Scientist: This site on a glutaredoxin family protein from a Chloroflexota bacterium mixes aromatic and aliphatic side chains with charged ones and exposed loop backbone. How can a minibinder cover the greasy parts while satisfying the polar groups beside them?

The target sequence is: MAEIRGYVEGSHAEHEVLLYALSTCIWCRKTRQFLESEGVAFKFVYVDLVDPEERKAIRKHIRQFSDRMAFPTLIVDDEKCIVGVKPDAIKARLGL

The starting binder is: DELAELERRFQQGAFNEESLERLARYYERNGGDPRALASFFRHYLTSLALLDPDARRFERPVRSVRRLASRYPSRDRRILLREVRRAERLRQ

A model of the two together, with the target as the first chain:
Amino acid sequence: MAEIRGYVEGSHAEHEVLLYALSTCIWCRKTRQFLESEGVAFKFVYVDLVDPEERKAIRKHIRQFSDRMAFPTLIVDDEKCIVGVKPDAIKARLGL
Amino acid sequence: DELAELERRFQQGAFNEESLERLARYYERNGGDPRALASFFRHYLTSLALLDPDARRFERPVRSVRRLASRYPSRDRRILLREVRRAERLRQ
Repeated sequence: MAEIRGYVEGSHAEHEVLLYALSTCIWCRKTRQFLESEGVAFKFVYVDLVDPEERKAIRKHIRQFSDRMAFPTLIVDDEKCIVGVKPDAIKARLGL
Repeated sequence: DELAELERRFQQGAFNEESLERLARYYERNGGDPRALASFFRHYLTSLALLDPDARRFERPVRSVRRLASRYPSRDRRILLREVRRAERLRQ
């Protein structure tokens, strides 16, 4: 059974990184693989696998940063939201 | 290349109903695997179902997907419509 959420360790833990993803989404997997290959420590949540009440809370959380709602969405330091597959933007934000 | 542009929009979170329509017409004109088209339907409809509370914003894409799916033979049409049912279940 796939993990609904988790934490991936990494040598770059200077930032709080949270990945909101869909378990069936290749582009979300690409973003996760990118974070892993760069050694970034991050939390992840598969939003399609959580219960409806948690999904409402997640929608509210993302809404704080973005009017456009899509997957994957990366939230950095509870300050910045990066929507979509954007490795260059991620590297810039994390100082990689 | 129109397909590459549409895929880029999709990957970067800029994909919308118009993009979906263009993608479906591209596949009709040039042929293609309906399972690949179903992947785009799955992602777009699921994202709307989970992240957009406005029922009207969900209903129009669903109608567009149903209309586009009706152009396919029964087996392929069922593959495409499965994604609509999945997304409807997720909205609750």

Colleague: We can follow mutations in the binder, judging each step against the current lead. All the structures and binding effects are model predictions, so experiments might show something different.

Scientist: How do Gln12His and Thr46Val alter the way the binder recognises the target?

Colleague: Predicted recognition is essentially unchanged, so the starting design stays. In helix 1, His12 rests against target Lys86, which Gln12 only grazes. In helix 3, Val46 meets target Leu22 just as threonine does, suggesting that the hydroxyl adds little.

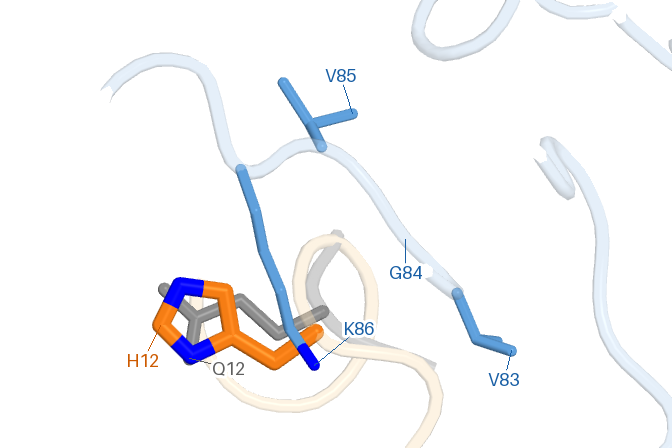
Gln12His near target Val83, Gly84, Val85 and Lys86, with the old side chain gray, the new one orange and target residues blue. The close-ups each come from a single predicted structure, whose polar contacts are dashed; only those that persist from model to model count as bonds in the text.

Scientist: Do Gln11Arg and Ser47Lys leave binding better or worse?

Colleague: Worse, in the prediction, and both are dropped. Gln11 lies against target Trp27 and makes a backbone-to-backbone hydrogen bond with target Val85, while Ser47 skims target Leu22 and Phe71. The variant cannot be placed reliably. Long cationic side chains may suit these spots poorly, but either could be responsible.

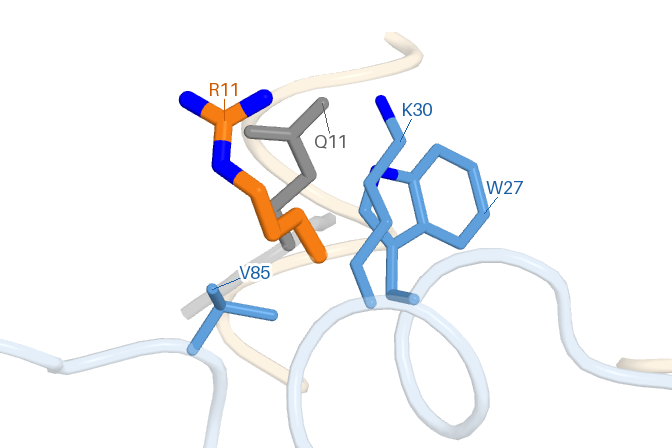
Gln11Arg with target Trp27, Lys30 and Val85.

Scientist: Is Leu51Met, in helix 3, favourable or unfavourable?

Colleague: It looks neutral in the model, so leucine stays. Leu51 covers target Met69, Ala70 and Phe71. Flexible methionine gives up Ala70 but reaches target Arg55, Ile58 and Arg59. Meanwhile, target Phe71 trades binder Leu50 for Ser47, so the changes may simply cancel.

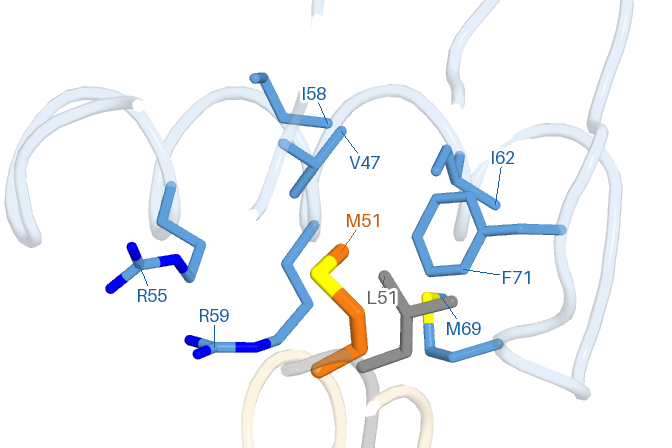
Leu51Met among target Arg55, Ile58, Arg59, Met69 and Phe71.

Scientist: What does Phe15Gln do to recognition?

Colleague: Predicted recognition improves, and this becomes the current lead. Phe15, in a binder loop, has no lasting contact. Glutamine lies against target Ala70 and hydrogen-bonds to the backbone of target Phe71. Its amide can satisfy exposed backbone as a phenyl ring cannot, which probably explains the gain.

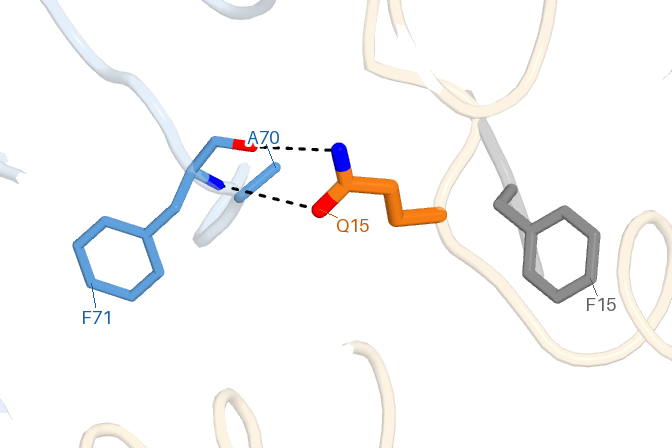
Phe15Gln beside target Ala70 and Phe71.

Scientist: Is binding better or worse with Gln11Asp, Gln15Leu and Leu51Phe?

Colleague: Far worse, as modelled, and none is kept. No dependable binding arrangement emerges. Leucine cannot make Gln15's hydrogen bond, aspartate puts a charge where Gln11 meets target Trp27, and phenylalanine adds bulk where Leu51 meets target Met69 and Phe71. Their effects cannot be separated.

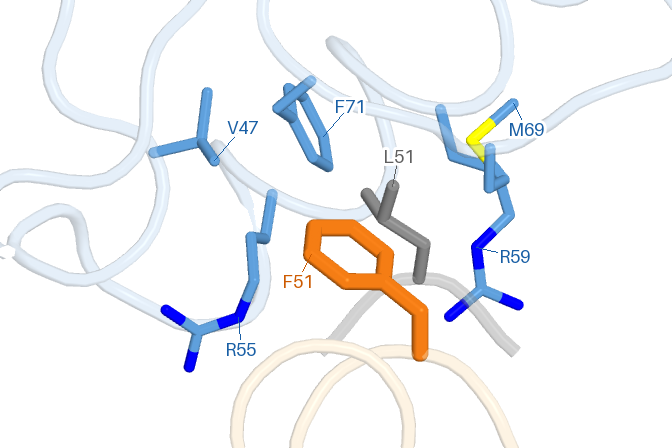
Leu51Phe with target Arg55, Arg59, Met69 and Phe71.

Scientist: Are Gln11Ala and Phe40Tyr favourable?

Colleague: They are predicted to be favourable, and both join the lead. Ala11 keeps the contact with target Trp27 and the backbone bond to target Val85, and now nestles against that valine too. Tyr40, in helix 3, meets Trp27 as phenylalanine does. A methyl group may fit this nonpolar spot neatly, though tyrosine could also contribute.

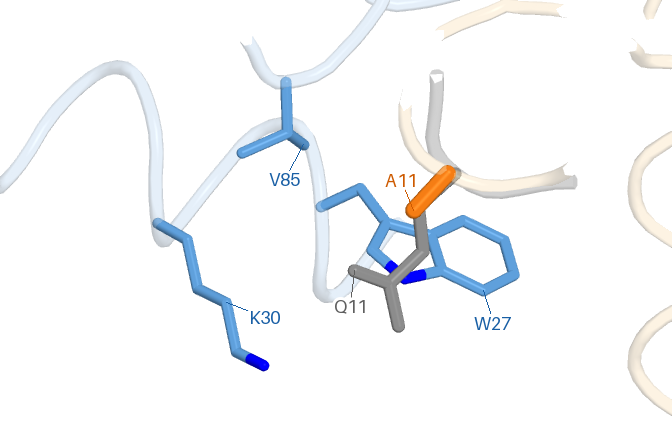
Gln11Ala with target Trp27, Lys30 and Val85.

Scientist: How does recognition respond to Gln12Glu and Leu50Ile?

Colleague: It improves in the model, and both carry forward. In helix 3, Ile50 preserves leucine's contacts with target Val47, Asp48 and Arg55 and its backbone bond to Arg59, and adds Phe71. Glu12 loosens Gln12's hold on target Lys86. Isoleucine's branching may fill the site better, but it is not tested alone.

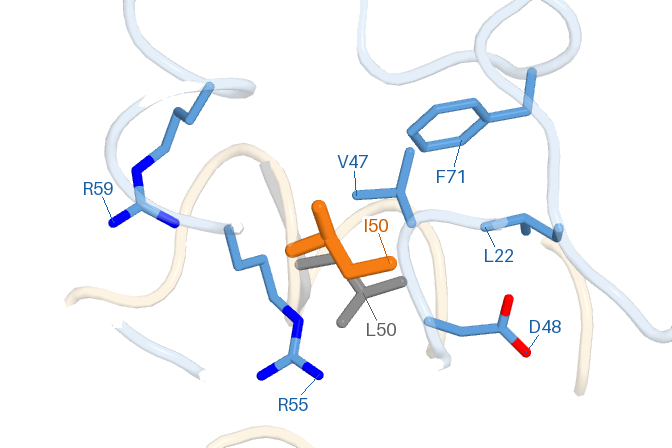
Leu50Ile among target Val47, Asp48, Arg55, Arg59 and Phe71.

Scientist: Better or worse with Ile50Phe, Pro53Tyr and Arg86Phe?

Colleague: Predicted binding is far worse, so the lead stands. Phe50 reaches target Ile58 but leaves Asp48, and binder Leu51 loses target Phe71. Tyr53 gives up the loop proline's contact with target Arg59, while binder position 86 has no regular partner either way. The larger rings may disturb the fit around the end of helix 3.

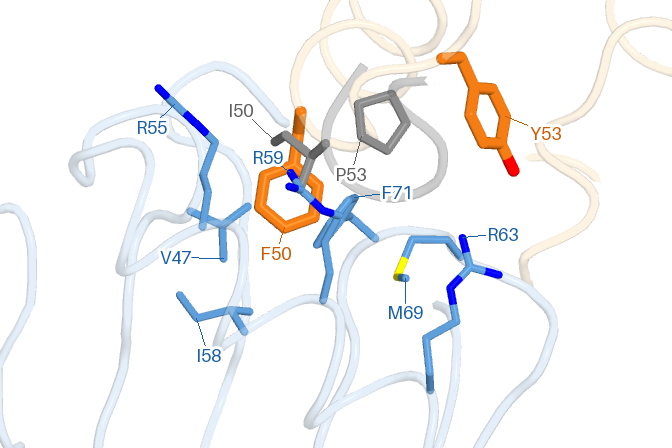
Ile50Phe and Pro53Tyr near target Arg55, Ile58, Arg59 and Phe71.

Scientist: Are Gln15Phe and His43Ser favourable or unfavourable?

Colleague: Strongly unfavourable, by prediction, and both are discarded. His43, in helix 3, touches target Cys25, Trp27 and Phe71, whereas serine only brushes Leu22 and Cys25. Gln15 and His43 each hydrogen-bond to the backbone of target Phe71, and both bonds disappear. Reversing the earlier glutamine gain probably accounts for some of the drop.

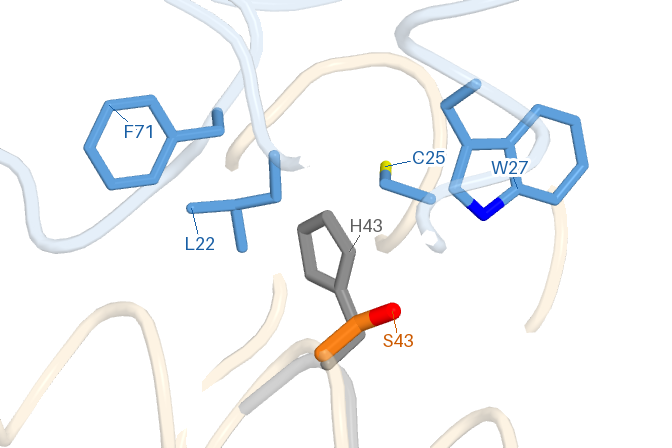
His43Ser with target Leu22, Cys25, Trp27 and Phe71.

Scientist: How do Ala11Ile and Leu51Val affect recognition?

Colleague: Modelled recognition worsens sharply, so neither stays. Ile11 retains alanine's contacts. The shorter Val51 keeps target Met69 but loses Phe71 and a backbone bond to target Arg63. That suggests position 51 needs more reach, although a cost from the bulkier Ile11 cannot be excluded.

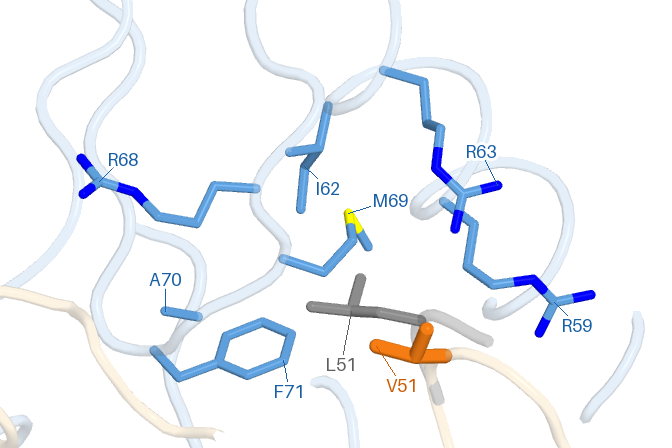
Leu51Val near target Arg63, Met69 and Phe71.

Scientist: Do Glu12Asp and Ile50Asn leave binding better or worse?

Colleague: Far worse in the prediction, with no trustworthy placement, and the lead is retained. Glu12 only skirts the target, whereas Ile50 sits against target Val47 and Phe71. Putting a polar amide on that greasy surface seems the likelier problem.

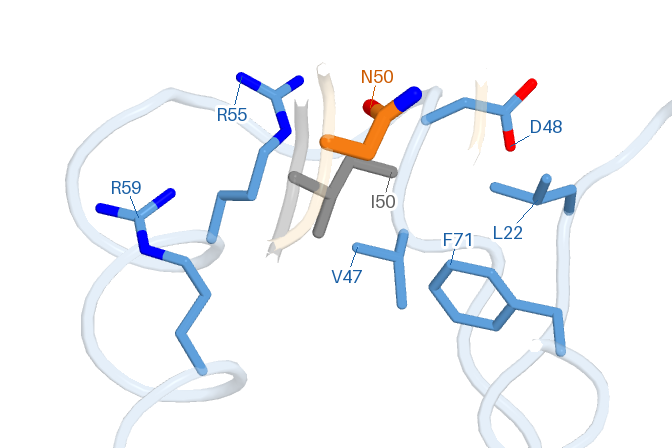
Ile50Asn among target Leu22, Val47, Asp48 and Phe71.

Scientist: Would you call Phe10Val and Ile50Lys favourable?

Colleague: They are predicted to be very unfavourable, and are set aside. Again the binder's position is uncertain. Valine removes the helix 1 ring that lies against target Trp27. Lysine brings a charge into isoleucine's nonpolar seat, near target Arg55 and Arg59. Either could do the damage.

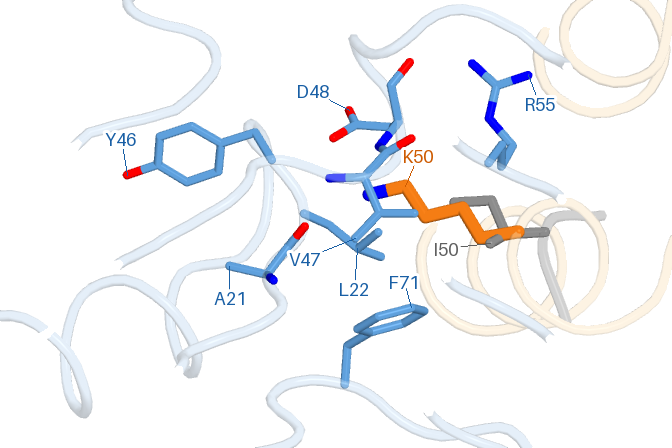
Ile50Lys laid onto the earlier design's pose, near target Val47, Asp48, Arg55 and Phe71.

Scientist: What happens to recognition with Leu23Ile, Ser47Ala and Arg75Ser?

Colleague: It is predicted to improve, and all three enter the lead. Ala47 touches target Phe71 as serine does, and shedding a hydroxyl may suit that aromatic face. Binder positions 23 and 75 make no sustained contact, and Ala11 stops leaning on target Val85. The contacts do not really explain the gain.

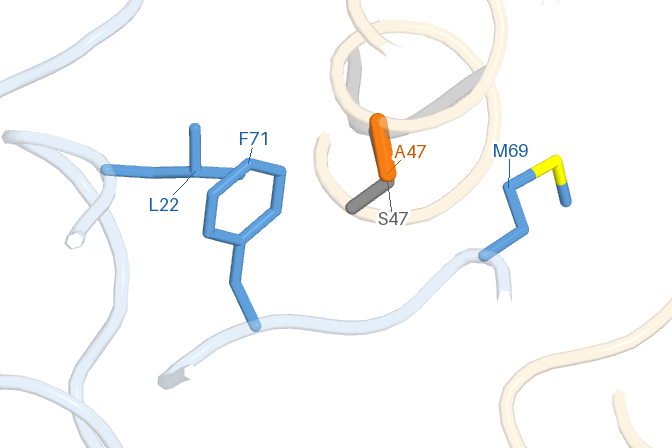
Ser47Ala with target Leu22, Met69 and Phe71.

Scientist: Is binding better or worse with Pro34Val, His43Thr and Ser64Arg?

Colleague: Neither; computed binding is about equal, so the lead stays. Thr43 keeps target Trp27 but loses histidine's contacts with Cys25 and Phe71, while binder Ala11 regains target Val85. Binder positions 34 and 64 have no steady partners. Histidine's wider reach appears dispensable here.

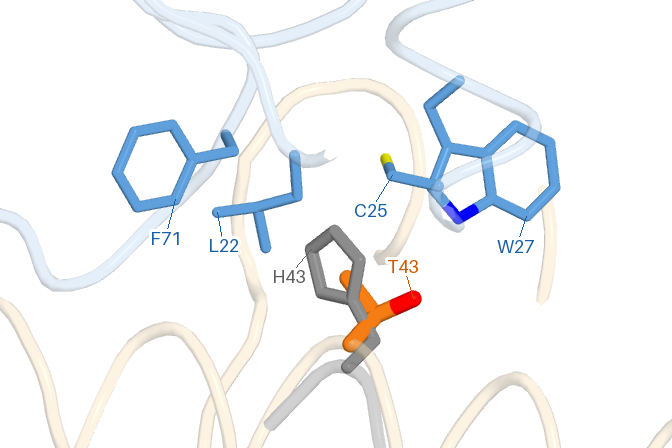
His43Thr beside target Cys25, Trp27 and Phe71.

Scientist: Are Asn30Arg, Asp52Glu and Ala55Pro favourable or unfavourable?

Colleague: Favourable in the model, and all carry forward. In the loop after helix 3, Asp52 only grazes target Arg59 and Arg63, while the longer glutamate reaches target Met69, which binder Leu48 releases. Binder Arg30 and Pro55 form no lasting contacts, though proline might stiffen the start of helix 4. The credit cannot be divided, and the gain comes despite binder Arg91 approaching the like-charged target Arg59.

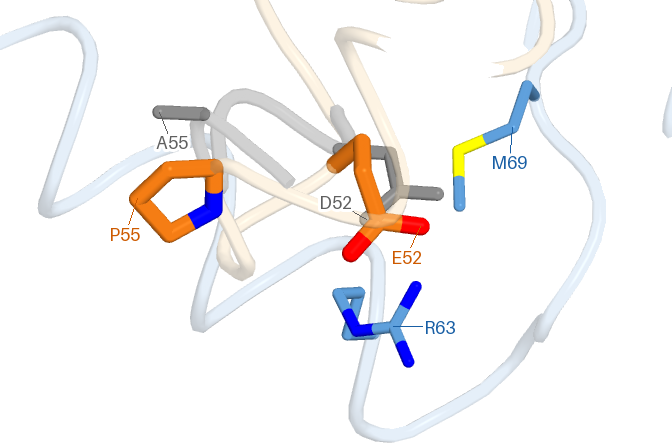
Asp52Glu and Ala55Pro near target Arg63 and Met69.

Scientist: How do Glu12Tyr, Leu51Tyr and Leu90Phe change recognition?

Colleague: Predicted recognition hardly moves, so none is adopted. Tyr51 keeps leucine's contacts with target Ile62, Met69 and Phe71, adds Arg63 and hydrogen-bonds to the backbone of Ala70. Tyr12 meets target Lys86, and Phe90, in helix 5, settles against target Asp48 and Arg55. Binder Glu52 loses target Met69. Broader contact need not mean stronger predicted binding.

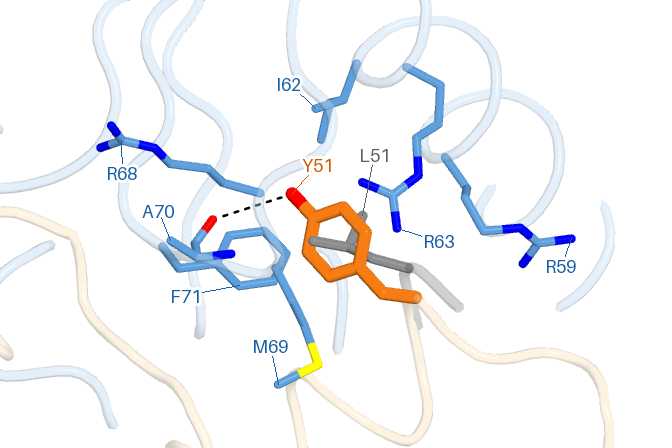
Leu51Tyr among target Ile62, Arg63, Met69, Ala70 and Phe71.

Scientist: Better or worse with Phe10Tyr, Glu12Asp and Ala14Val?

Colleague: About equal, as predicted, and the lead is unchanged. Tyr10 preserves the aromatic contact with target Trp27, Asp12 gains a backbone bond to target Lys86, and Val14, like alanine, just skims target Arg68. Binder Ile50 loses target Phe71, and Leu51 loses target Ile62. Since Asp12 is tolerated here, Asn50 looks more responsible for the earlier drop.

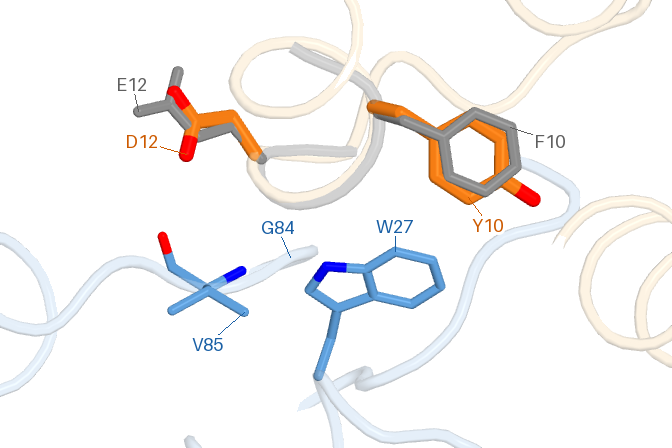
Glu12Asp and Phe10Tyr with target Trp27, Gly84 and Val85.

Scientist: Are Ala36Thr and His43Thr favourable?

Colleague: They look neutral in the prediction and are not kept. Binder position 36 has no regular target contact either way. Thr43 again holds only target Trp27, giving up Leu22, Cys25, Phe71 and histidine's hydrogen bond. Threonine's methyl group may preserve packing that serine cannot, though the serine variant also lacks Gln15.

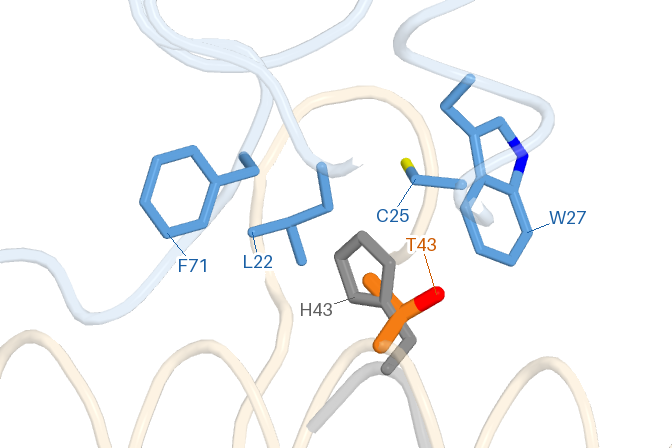
His43Thr with target Leu22, Cys25, Trp27 and Phe71.

Scientist: How do Pro34Ile and Pro53Glu alter recognition?

Colleague: Modelled recognition stays about the same, so both prolines remain. Binder position 34 still has no steady partner. Glu53 only grazes target Arg59, where proline rests against it, and binder Arg91 no longer sits near that arginine. Placing an opposite charge nearby yields no evident gain.

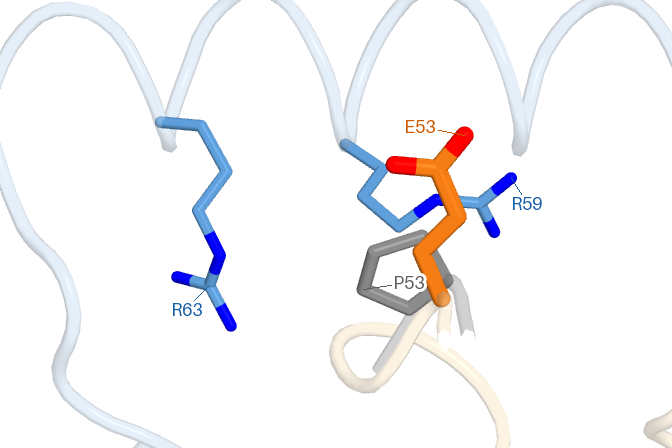
Pro53Glu near target Arg59 and Arg63.

Scientist: Which design is best overall?

Colleague: The lead that takes in Asn30Arg, Asp52Glu and Ala55Pro. It also carries Gln11Ala, Gln12Glu, Phe15Gln, Leu23Ile, Phe40Tyr, Ser47Ala, Leu50Ile and Arg75Ser. It is predicted to bind far better than the start, with a confidently modelled interface.

Its sequence is: DELAELERRFAEGAQNEESLERIARYYERRGGDPRALASYFRHYLTALAILEPDPRRFERPVRSVRRLASRYPSSDRRILLREVRRAERLRQ

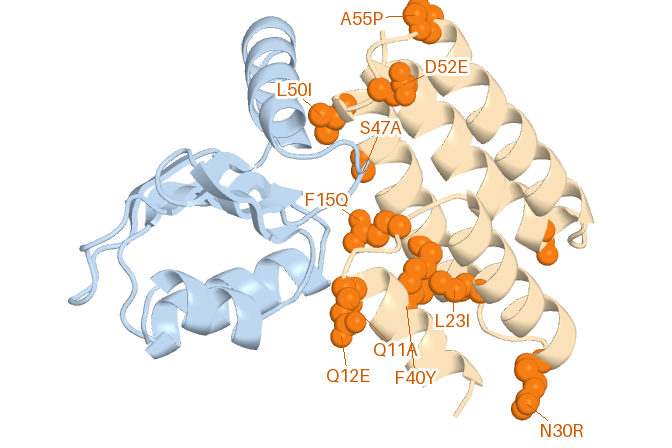
The final complex, with the target pale blue, the binder pale orange and side chains that differ from the start as orange spheres.

Scientist: So what does this target want from a binder?

Colleague: The predictions favour nonpolar cover for target Trp27 and Phe71, with polar partners for nearby backbone. Around Trp27, that means aromatic rings at binder positions 10 and 40, and a small alanine at 11, whose backbone pairs with target Val85. Around Phe71, they favour alanine at 47, isoleucine at 50 and a side chain with leucine's reach at 51, where methionine and tyrosine are also tolerated. Binder Gln15, which bonds to the backbone of target Phe71, is the clearest single gain. Position 43 accepts histidine or threonine, Glu52 adds contact with target Met69, and position 12 is permissive.

The predictions argue against losing the amide at 15. More tentatively, because these mutations come in combination, they disfavour charge at 11 or 47, polar or aromatic side chains at 50, valine at 10, serine at 43, and valine or phenylalanine at 51.